User: The target is a zinc-binding protein from Bacteroidia.

Target sequence: MEAKLSGCDKKSVKVVFACSGTADVGELSDLVARKLQKKMKVQMKCLASVGAGVPEMIDSIRGAKILVIDGCSKDCGKLILCKNEISDFTHLRLTELGYTKGATLADAHNVDAVYEVASALL

Starting nanobody, numbered sequentially: QVQLQESGGGLVQAGGSLRLSCAASGSTSSITLLGWYRQAPGKLRELVAAILLGGSLVYADSVKGRFTISRDNAKNTVYLQMNSLKAEDTAVYYCNARTREGGRVVKYWGQGTQVTVSS

The predicted pose of the binder on its target:
């Protein structure tokens, strides 16, 4: 019996991308994504591969439930996905949670606080 | 310090509706998130819905399309309209506020209001 891969089957595949920039909010986004992968059935995938337009990476995430975590208003993660024609994702910008670039601790406390919001979006 | 007061919980039949309210007082100008969590017996507390800085809304997938979060800025009050209620929505619902304090976000909680959905 062959199971047909439908939108329902693809919905069970969960992917997270993080900005992972050098700023404190970028570090926080990266740590949250890693916690999501460790604590949930979520795959953290390489945003750089999407940015480079790697066809196998782009094909692998089409139809998946995607969360993109950006640290600040530059929205690099969101823009990278959109530039590669992936528009069906949820976007979380850390500055909208009250974190300020240059004045944010990327510690366990803040990782846990962001994780609570991020996990609800997947 | 932020103080939060919930109201509006109760018993409702499946398919019914309830509206929760949460009034915030104290140092409300520093609030970066207002929202609702819930905790069912034997489960971890989970985010249900929130309003972020700039007005962006967050919903847990389990409530999307059924629950609506809104706020009245003049009253510093956040509301959760819960429609099409299911038994699995039974929980204590907590109002939550987050404030930025230094390099961290601090969370404040109300006392909770019980919502019970009967089959």
């Amino acid at each position: 019996m062959e199971a047909k891969l439908s939108g329902c089957d693809k919905k069970s595949v969960k992917v997270v991308f993080a900005c992972s920039g050098t700023a404190d909010v970028g570090e926080l986004s990266d740590l949250v994504a890693r916690k999501l992968q460790k604590k949930m059935k979520v795959q953290m995938k390489c945003l750089a591969s999407v940015g480079a337009g790697v066809p196998e990476m782009i094909d692998s995430i089409r139809g998946a439930k995607i969360l993109v975590i950006d640290g600040c208003s530059k929205d690099c993660g969101k823009l990278i996905l959109c530039k590669n024609e992936i528009s069906d994702f949820t976007h979380l910008r850390l500055t909208e949670l009250g974190y300020t670039k240059g004045a944010t601790l990327a510690d366990a406390h803040n990782v846990d606080a962001v994780y609570e919001v991020a996990s609800a979006l997947l | 310090q932020v103080q939060l007061q919930e109201s509006g919980g109760g018993l409702v039949q499946a398919g019914g509706s309830l509206r929760l309210s949460c009034a915030a007082s104290g140092s409300t100008s520093s609030i970066t998130l207002l929202g609702w969590y819930r905790q069912a017996p034997g489960k971890l507390r989970e985010l249900v819905a929130a309003i972020l800085l700039g007005g962006s809304l967050v919903y847990a997938d389990s409530v999307k399309g059924r629950f609506t979060i809104s706020r009245d800025n003049a009253k510093n009050t956040v509301y959760l309209q819960m429609n099409s209620l299911k038994a699995e929505d039974t929980a204590v619902y907590y109002c939550n506020a987050r404030t930025r304090e230094g390099g961290r976000v601090v969370k404040y909680w109300g006392q909770g209001t019980q919502v019970t959905v009967s089959s």

Expert: All structures and outcomes here are computed predictions, not experimental measurements.

User: Is L52G/L53A/V105A favourable or unfavourable for binding?

Expert: Unfavourable, by prediction, so the starting nanobody remains the template, the best design so far. Shrinking the CDR2 leucines removes most of their packing on target E96 and L97, plus a backbone hydrogen bond to E96. In CDR3, A105 keeps its backbone bonds to target H109 and N110 but leaves target Y99. Lost packing probably costs binding, though no single substitution can be blamed.

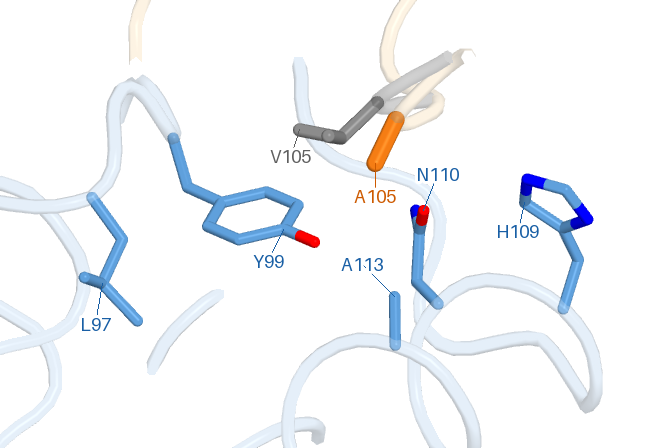
V105A near target Y99, H109 and N110, with the old side chain gray, the new one orange and target residues blue. The close-ups each come from a single predicted structure, whose polar contacts are dashed; only those that persist from model to model count as bonds in the text.

User: How does G102S compare with the template in affinity?

Expert: Its predicted affinity falls short. This CDR3 position only grazes the target, at A103 as glycine and L105 as serine, so contacts don't explain the loss. The loop may need glycine's flexibility.

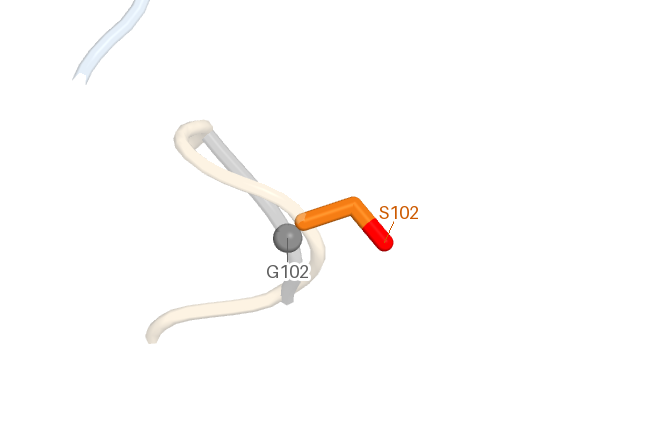
G102S, with no target residue close enough to be drawn.

User: Does G103R improve or worsen binding?

Expert: It worsens predicted binding. Arginine keeps this CDR3 glycine's backbone bonds to target L105 and N110 and adds packing on target A103, T104 and L105. The extra contact doesn't pay, perhaps because a side chain strains a backbone shape that suits glycine.

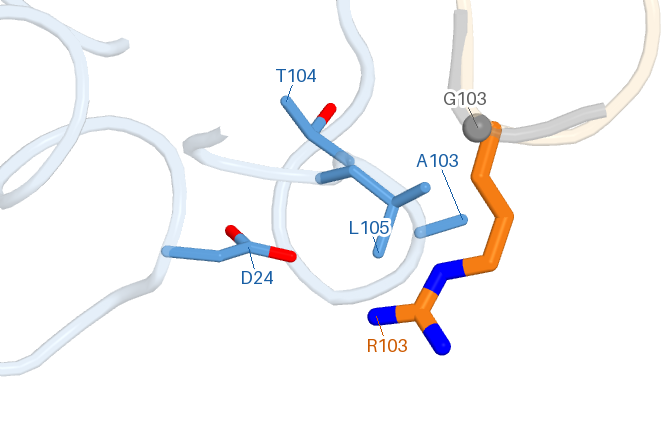
G103R beside target A103, T104 and L105.

User: Does T32V/R104N reduce the binder's hold on the target?

Expert: Yes, the modelled hold is reduced. In CDR1, valine packs on target L97 and G98 but lacks the hydroxyl that bonded to the L97 backbone. In CDR3, asparagine gives up arginine's salt bridge to target D107 and most of its packing. Neighbouring binder residues G103 and V105 also lose backbone bonds. Either substitution could be responsible.

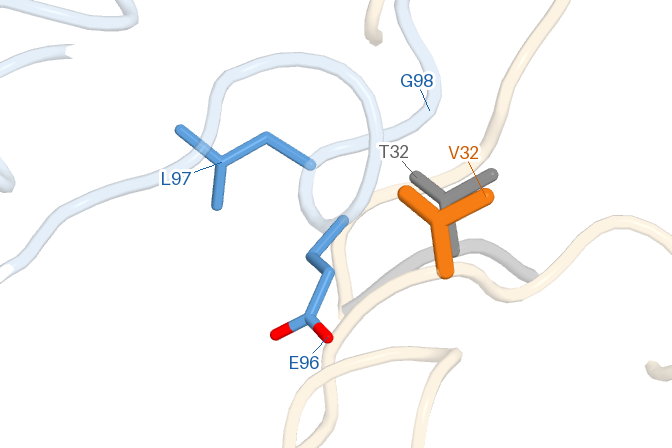
T32V beside target E96, L97 and G98.

User: Does R98Q tend to improve or spoil binding?

Expert: It tends to improve it in the predictions, and becomes the template. The CDR3 arginine bonded to and packed on target A113 and formed a salt bridge with target E116, whereas glutamine makes no lasting contact. Meanwhile binder R100 shifts from target T100 to L97, and framework D61 gains a backbone bond to target A120. The local contacts don't explain the gain; the binder may simply settle better.

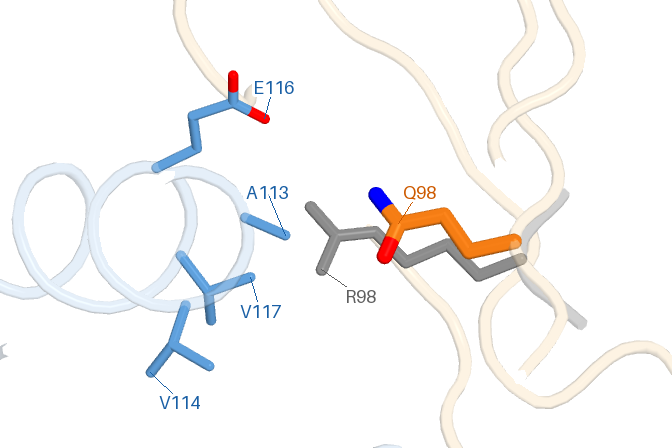
R98Q near target A113, E116 and V117.

User: Is L33Q/R104P favourable or unfavourable?

Expert: Strongly unfavourable in the model, which finds no reliable binding arrangement. L33 in CDR1 lay lightly against target L97 and V117, while R104 packed on target L105 and H109 and paired with D107. A polar group beside hydrophobic residues, or proline constraining CDR3, could each be harmful.

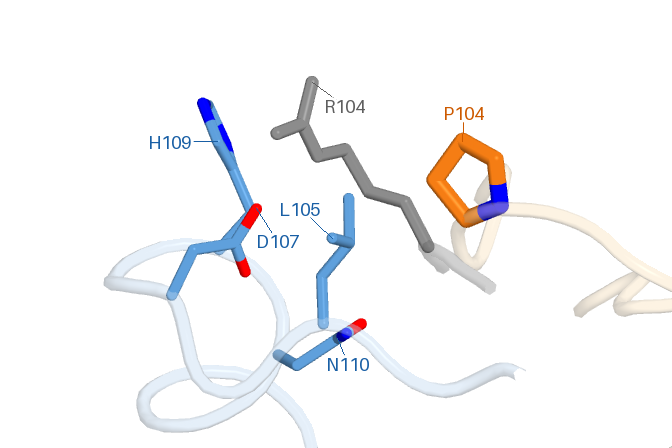
R104P, laid onto the earlier design's pose, near target L105, D107 and H109.

User: How does L53M compare with the template?

Expert: It matches closely in predicted affinity and is not kept. Methionine still packs on target E96 but loses the backbone bond to it, while binder V58 gains packing on target V117. These changes may offset each other.

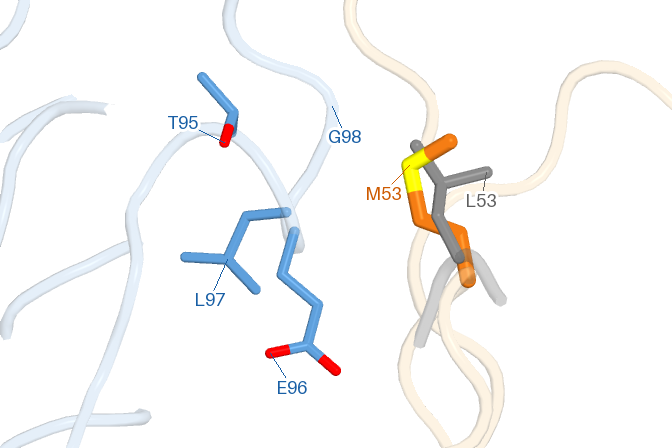
L53M near target E96, L97 and G98.

User: Does L33F/R100I improve or worsen binding?

Expert: It improves predicted binding, and both substitutions enter the template. Phenylalanine packs on target L97 and V117, which leucine scarcely reached. Isoleucine drops arginine's hydrogen bonds to target L97 and Y99 but still packs on G98 and Y99. Framework Y37 loses its hydrogen bond to target E116. Better hydrophobic coverage plausibly outweighs the lost bonds, though the credit can't be divided.

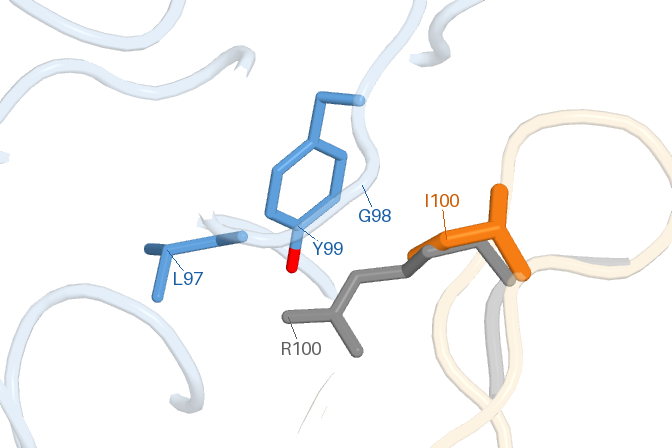
R100I beside target L97, G98 and Y99.

User: Does S56R/Y59H/K107Q reduce the hold?

Expert: No, the computed hold becomes firmer, and all three join the template. In CDR2, serine's hydrogen bond to target E96 becomes a salt bridge, and the longer arginine also reaches the target's H91 backbone. Position 59 only brushes target L121, before and after. Q107 in CDR3 gives up lysine's salt bridge to target E116 and most contact with A113. R56 is the likeliest contributor, but is not tested alone.

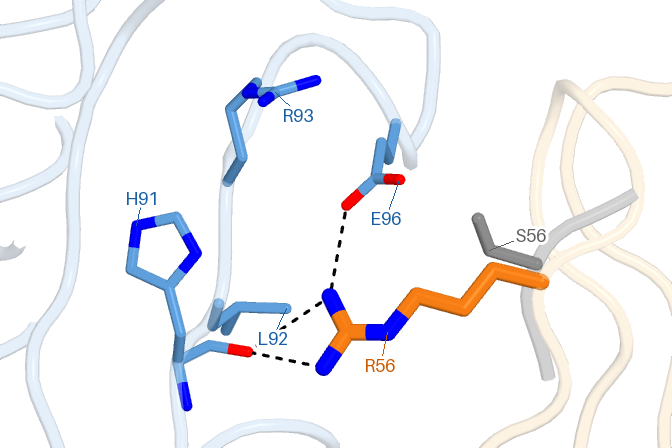
S56R near target H91, R93 and E96.

User: Does L53W/R104D/V105I tend to improve or spoil binding?

Expert: It is predicted to spoil it. Tryptophan preserves leucine's contacts with target E96, and isoleucine adds packing on target H109 and A113. Aspartate gains a hydrogen bond to H109 but puts a negative charge beside target D107, where arginine made a salt bridge. That repulsion is a plausible cause, although the bulkier side chains may contribute.

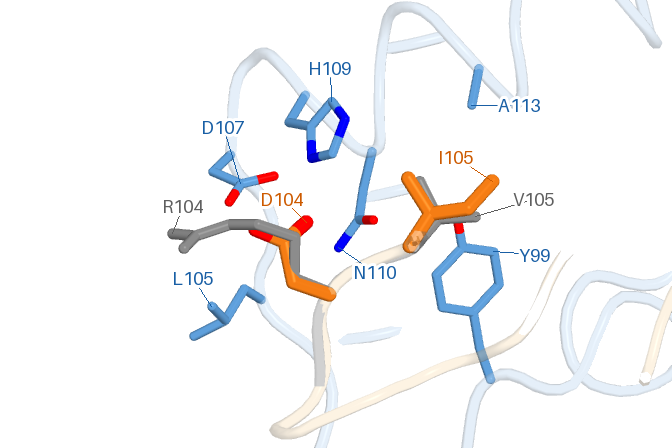
R104D/V105I near target L105, D107, H109 and A113.

User: Is R104M favourable or unfavourable?

Expert: Neither; it looks neutral in the model, so arginine stays. Methionine loses the salt bridge to target D107 but still packs on target L105 and H109, and binder V105 gains packing on H109. The positive charge appears dispensable.

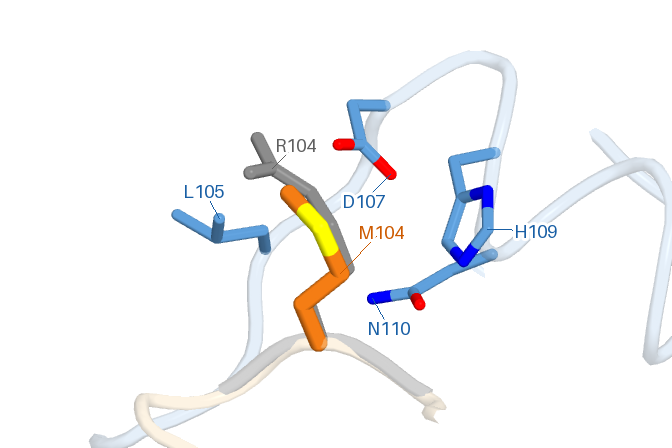
R104M beside target L105, D107 and H109.

User: How does F33N/L53Q/I100Y compare with the template?

Expert: It falls short in predicted affinity. Asparagine trades phenylalanine's packing on target L97 and V117 for a hydrogen bond to the L97 backbone. Glutamine keeps the contacts with target E96, and tyrosine adds packing and a hydrogen bond at L97. Losing the phenyl ring is the likeliest cost, consistent with L33Q/R104P, though neither step isolates position 33.

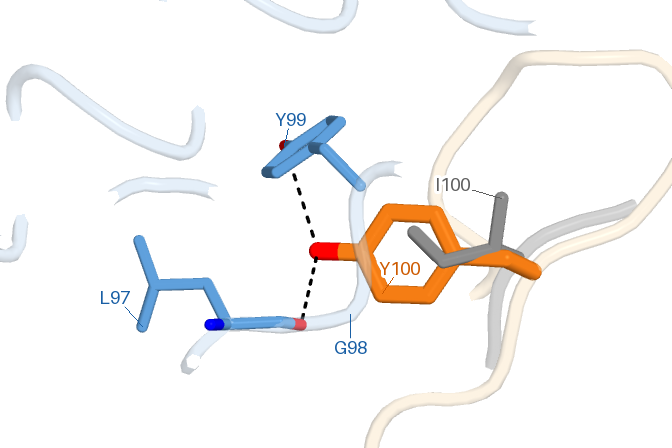
I100Y beside target L97, G98 and Y99.

User: Does L53F improve or worsen binding?

Expert: Neither, according to the prediction, so leucine stays. Phenylalanine keeps the backbone bond and packing at target E96 and also reaches target G98. As with methionine, another sizeable hydrophobic residue seems to fit without adding anything.

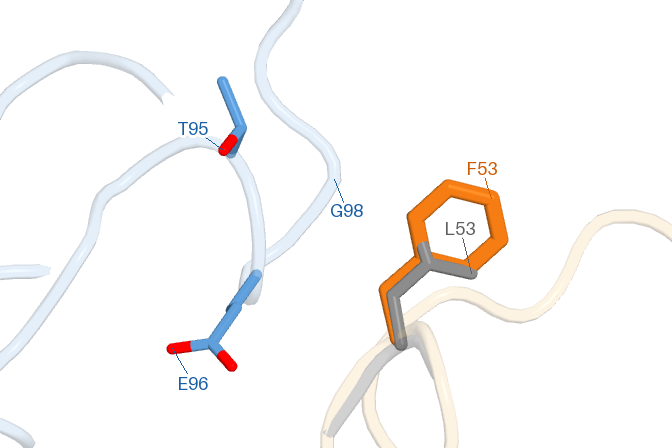
L53F near target T95, E96 and G98.

User: Does L52R/V105H reduce the hold?

Expert: Yes, the predicted hold drops sharply, and no dependable complex emerges. L52 packed on target E96 and L97, and V105 made backbone bonds to target H109 and N110. Larger, more polar side chains may not fit at one or both sites.

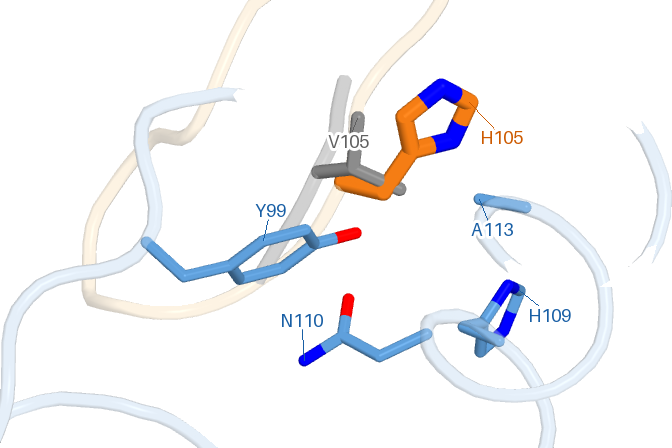
V105H near target Y99, H109, N110 and A113.

User: Does I100L/G103L/R104D tend to improve or spoil binding?

Expert: It spoils predicted binding severely, leaving the binder's placement too uncertain to read contacts. In the template, these CDR3 positions pack on target G98 and Y99, bond to L105 and N110, and pair with D107. I100L is chemically mild, so replacing the glycine and placing an acid near D107 are the stronger suspects.

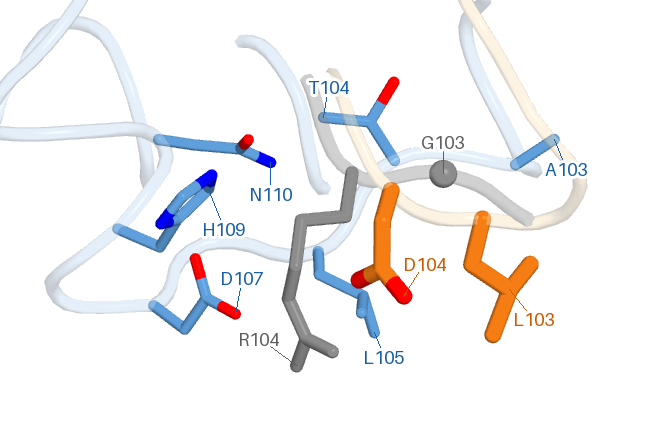
G103L/R104D, laid onto the earlier design's pose, near target L105, D107 and N110.

User: Is R104T favourable or unfavourable?

Expert: Neither; it is predicted to be neutral and is not kept. Threonine replaces the salt bridge with a hydrogen bond to target D107 and loses the packing on target L105 and H109. Binder V105 swaps its backbone bond to H109 for packing. Taken with R104M, this suggests that neither arginine's charge nor its length is essential.

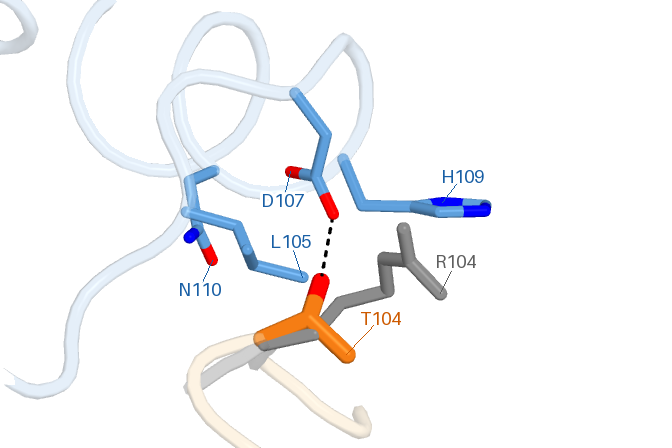
R104T near target L105, D107 and H109.

User: How does G102N/G103P/V105L compare with the template?

Expert: It falls far short in predicted affinity. Position 102 stays marginal, and L105 in the binder adds packing on target Y99 and A113. Proline packs on target L105 but, having no backbone NH, loses glycine's bond to it. Since replacing either glycine alone is also unfavourable, a distorted loop is a reasonable inference.

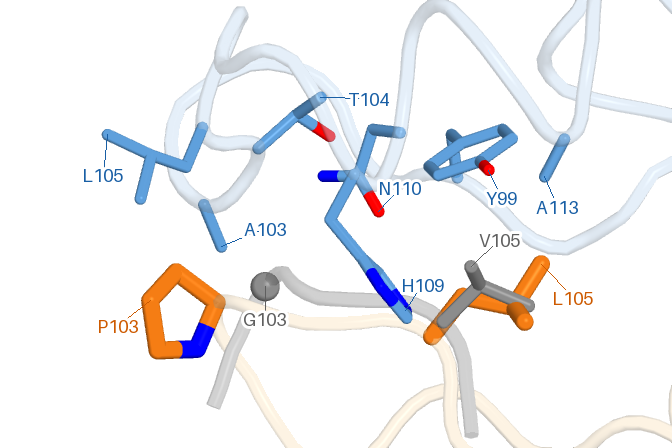
G103P/V105L near target Y99, L105, N110 and A113.

User: Which design is best overall, and what does this target want?

Expert: The best carries L33F/S56R/Y59H/R98Q/R100I/K107Q. It is predicted to bind far better than the start, with a confidently modelled interface.

Final sequence: QVQLQESGGGLVQAGGSLRLSCAASGSTSSITFLGWYRQAPGKLRELVAAILLGGRLVHADSVKGRFTISRDNAKNTVYLQMNSLKAEDTAVYYCNAQTIEGGRVVQYWGQGTQVTVSS

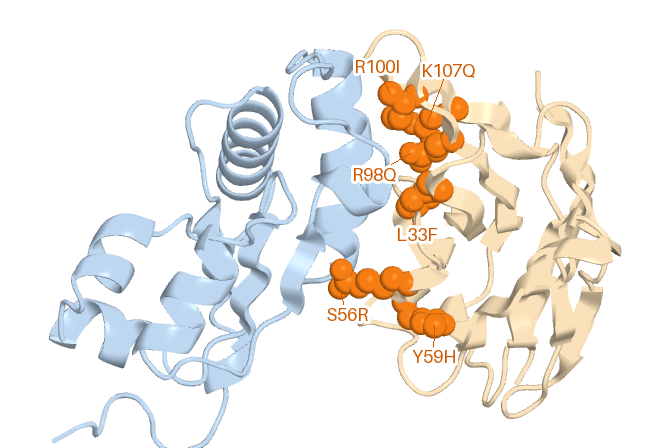
The final complex, with the target pale blue, the binder pale orange and side chains that differ from the start as orange spheres.

The predictions favour hydrophobic cover over target L97, G98, Y99 and V117, supplied by binder F33, L52 and I100, with T32 bonding to the L97 backbone. Target E96 suits a positive partner, R56, and packing from leucine, methionine or phenylalanine at binder position 53. In the framework, Y37 rests on target E116, L47 on V117 and A120, and D61 pairs with K65. Salt bridges to E116 appear unnecessary.

In CDR3, the predictions favour glycines at 102 and 103 and valine at 105, with backbone bonds to target L105, H109 and N110. Binder position 104 accepts arginine, methionine or threonine. They disfavour replacing either glycine and, on evidence from combined substitutions only, aspartate or proline at 104, polar residues at 33, and glycine or arginine at 52.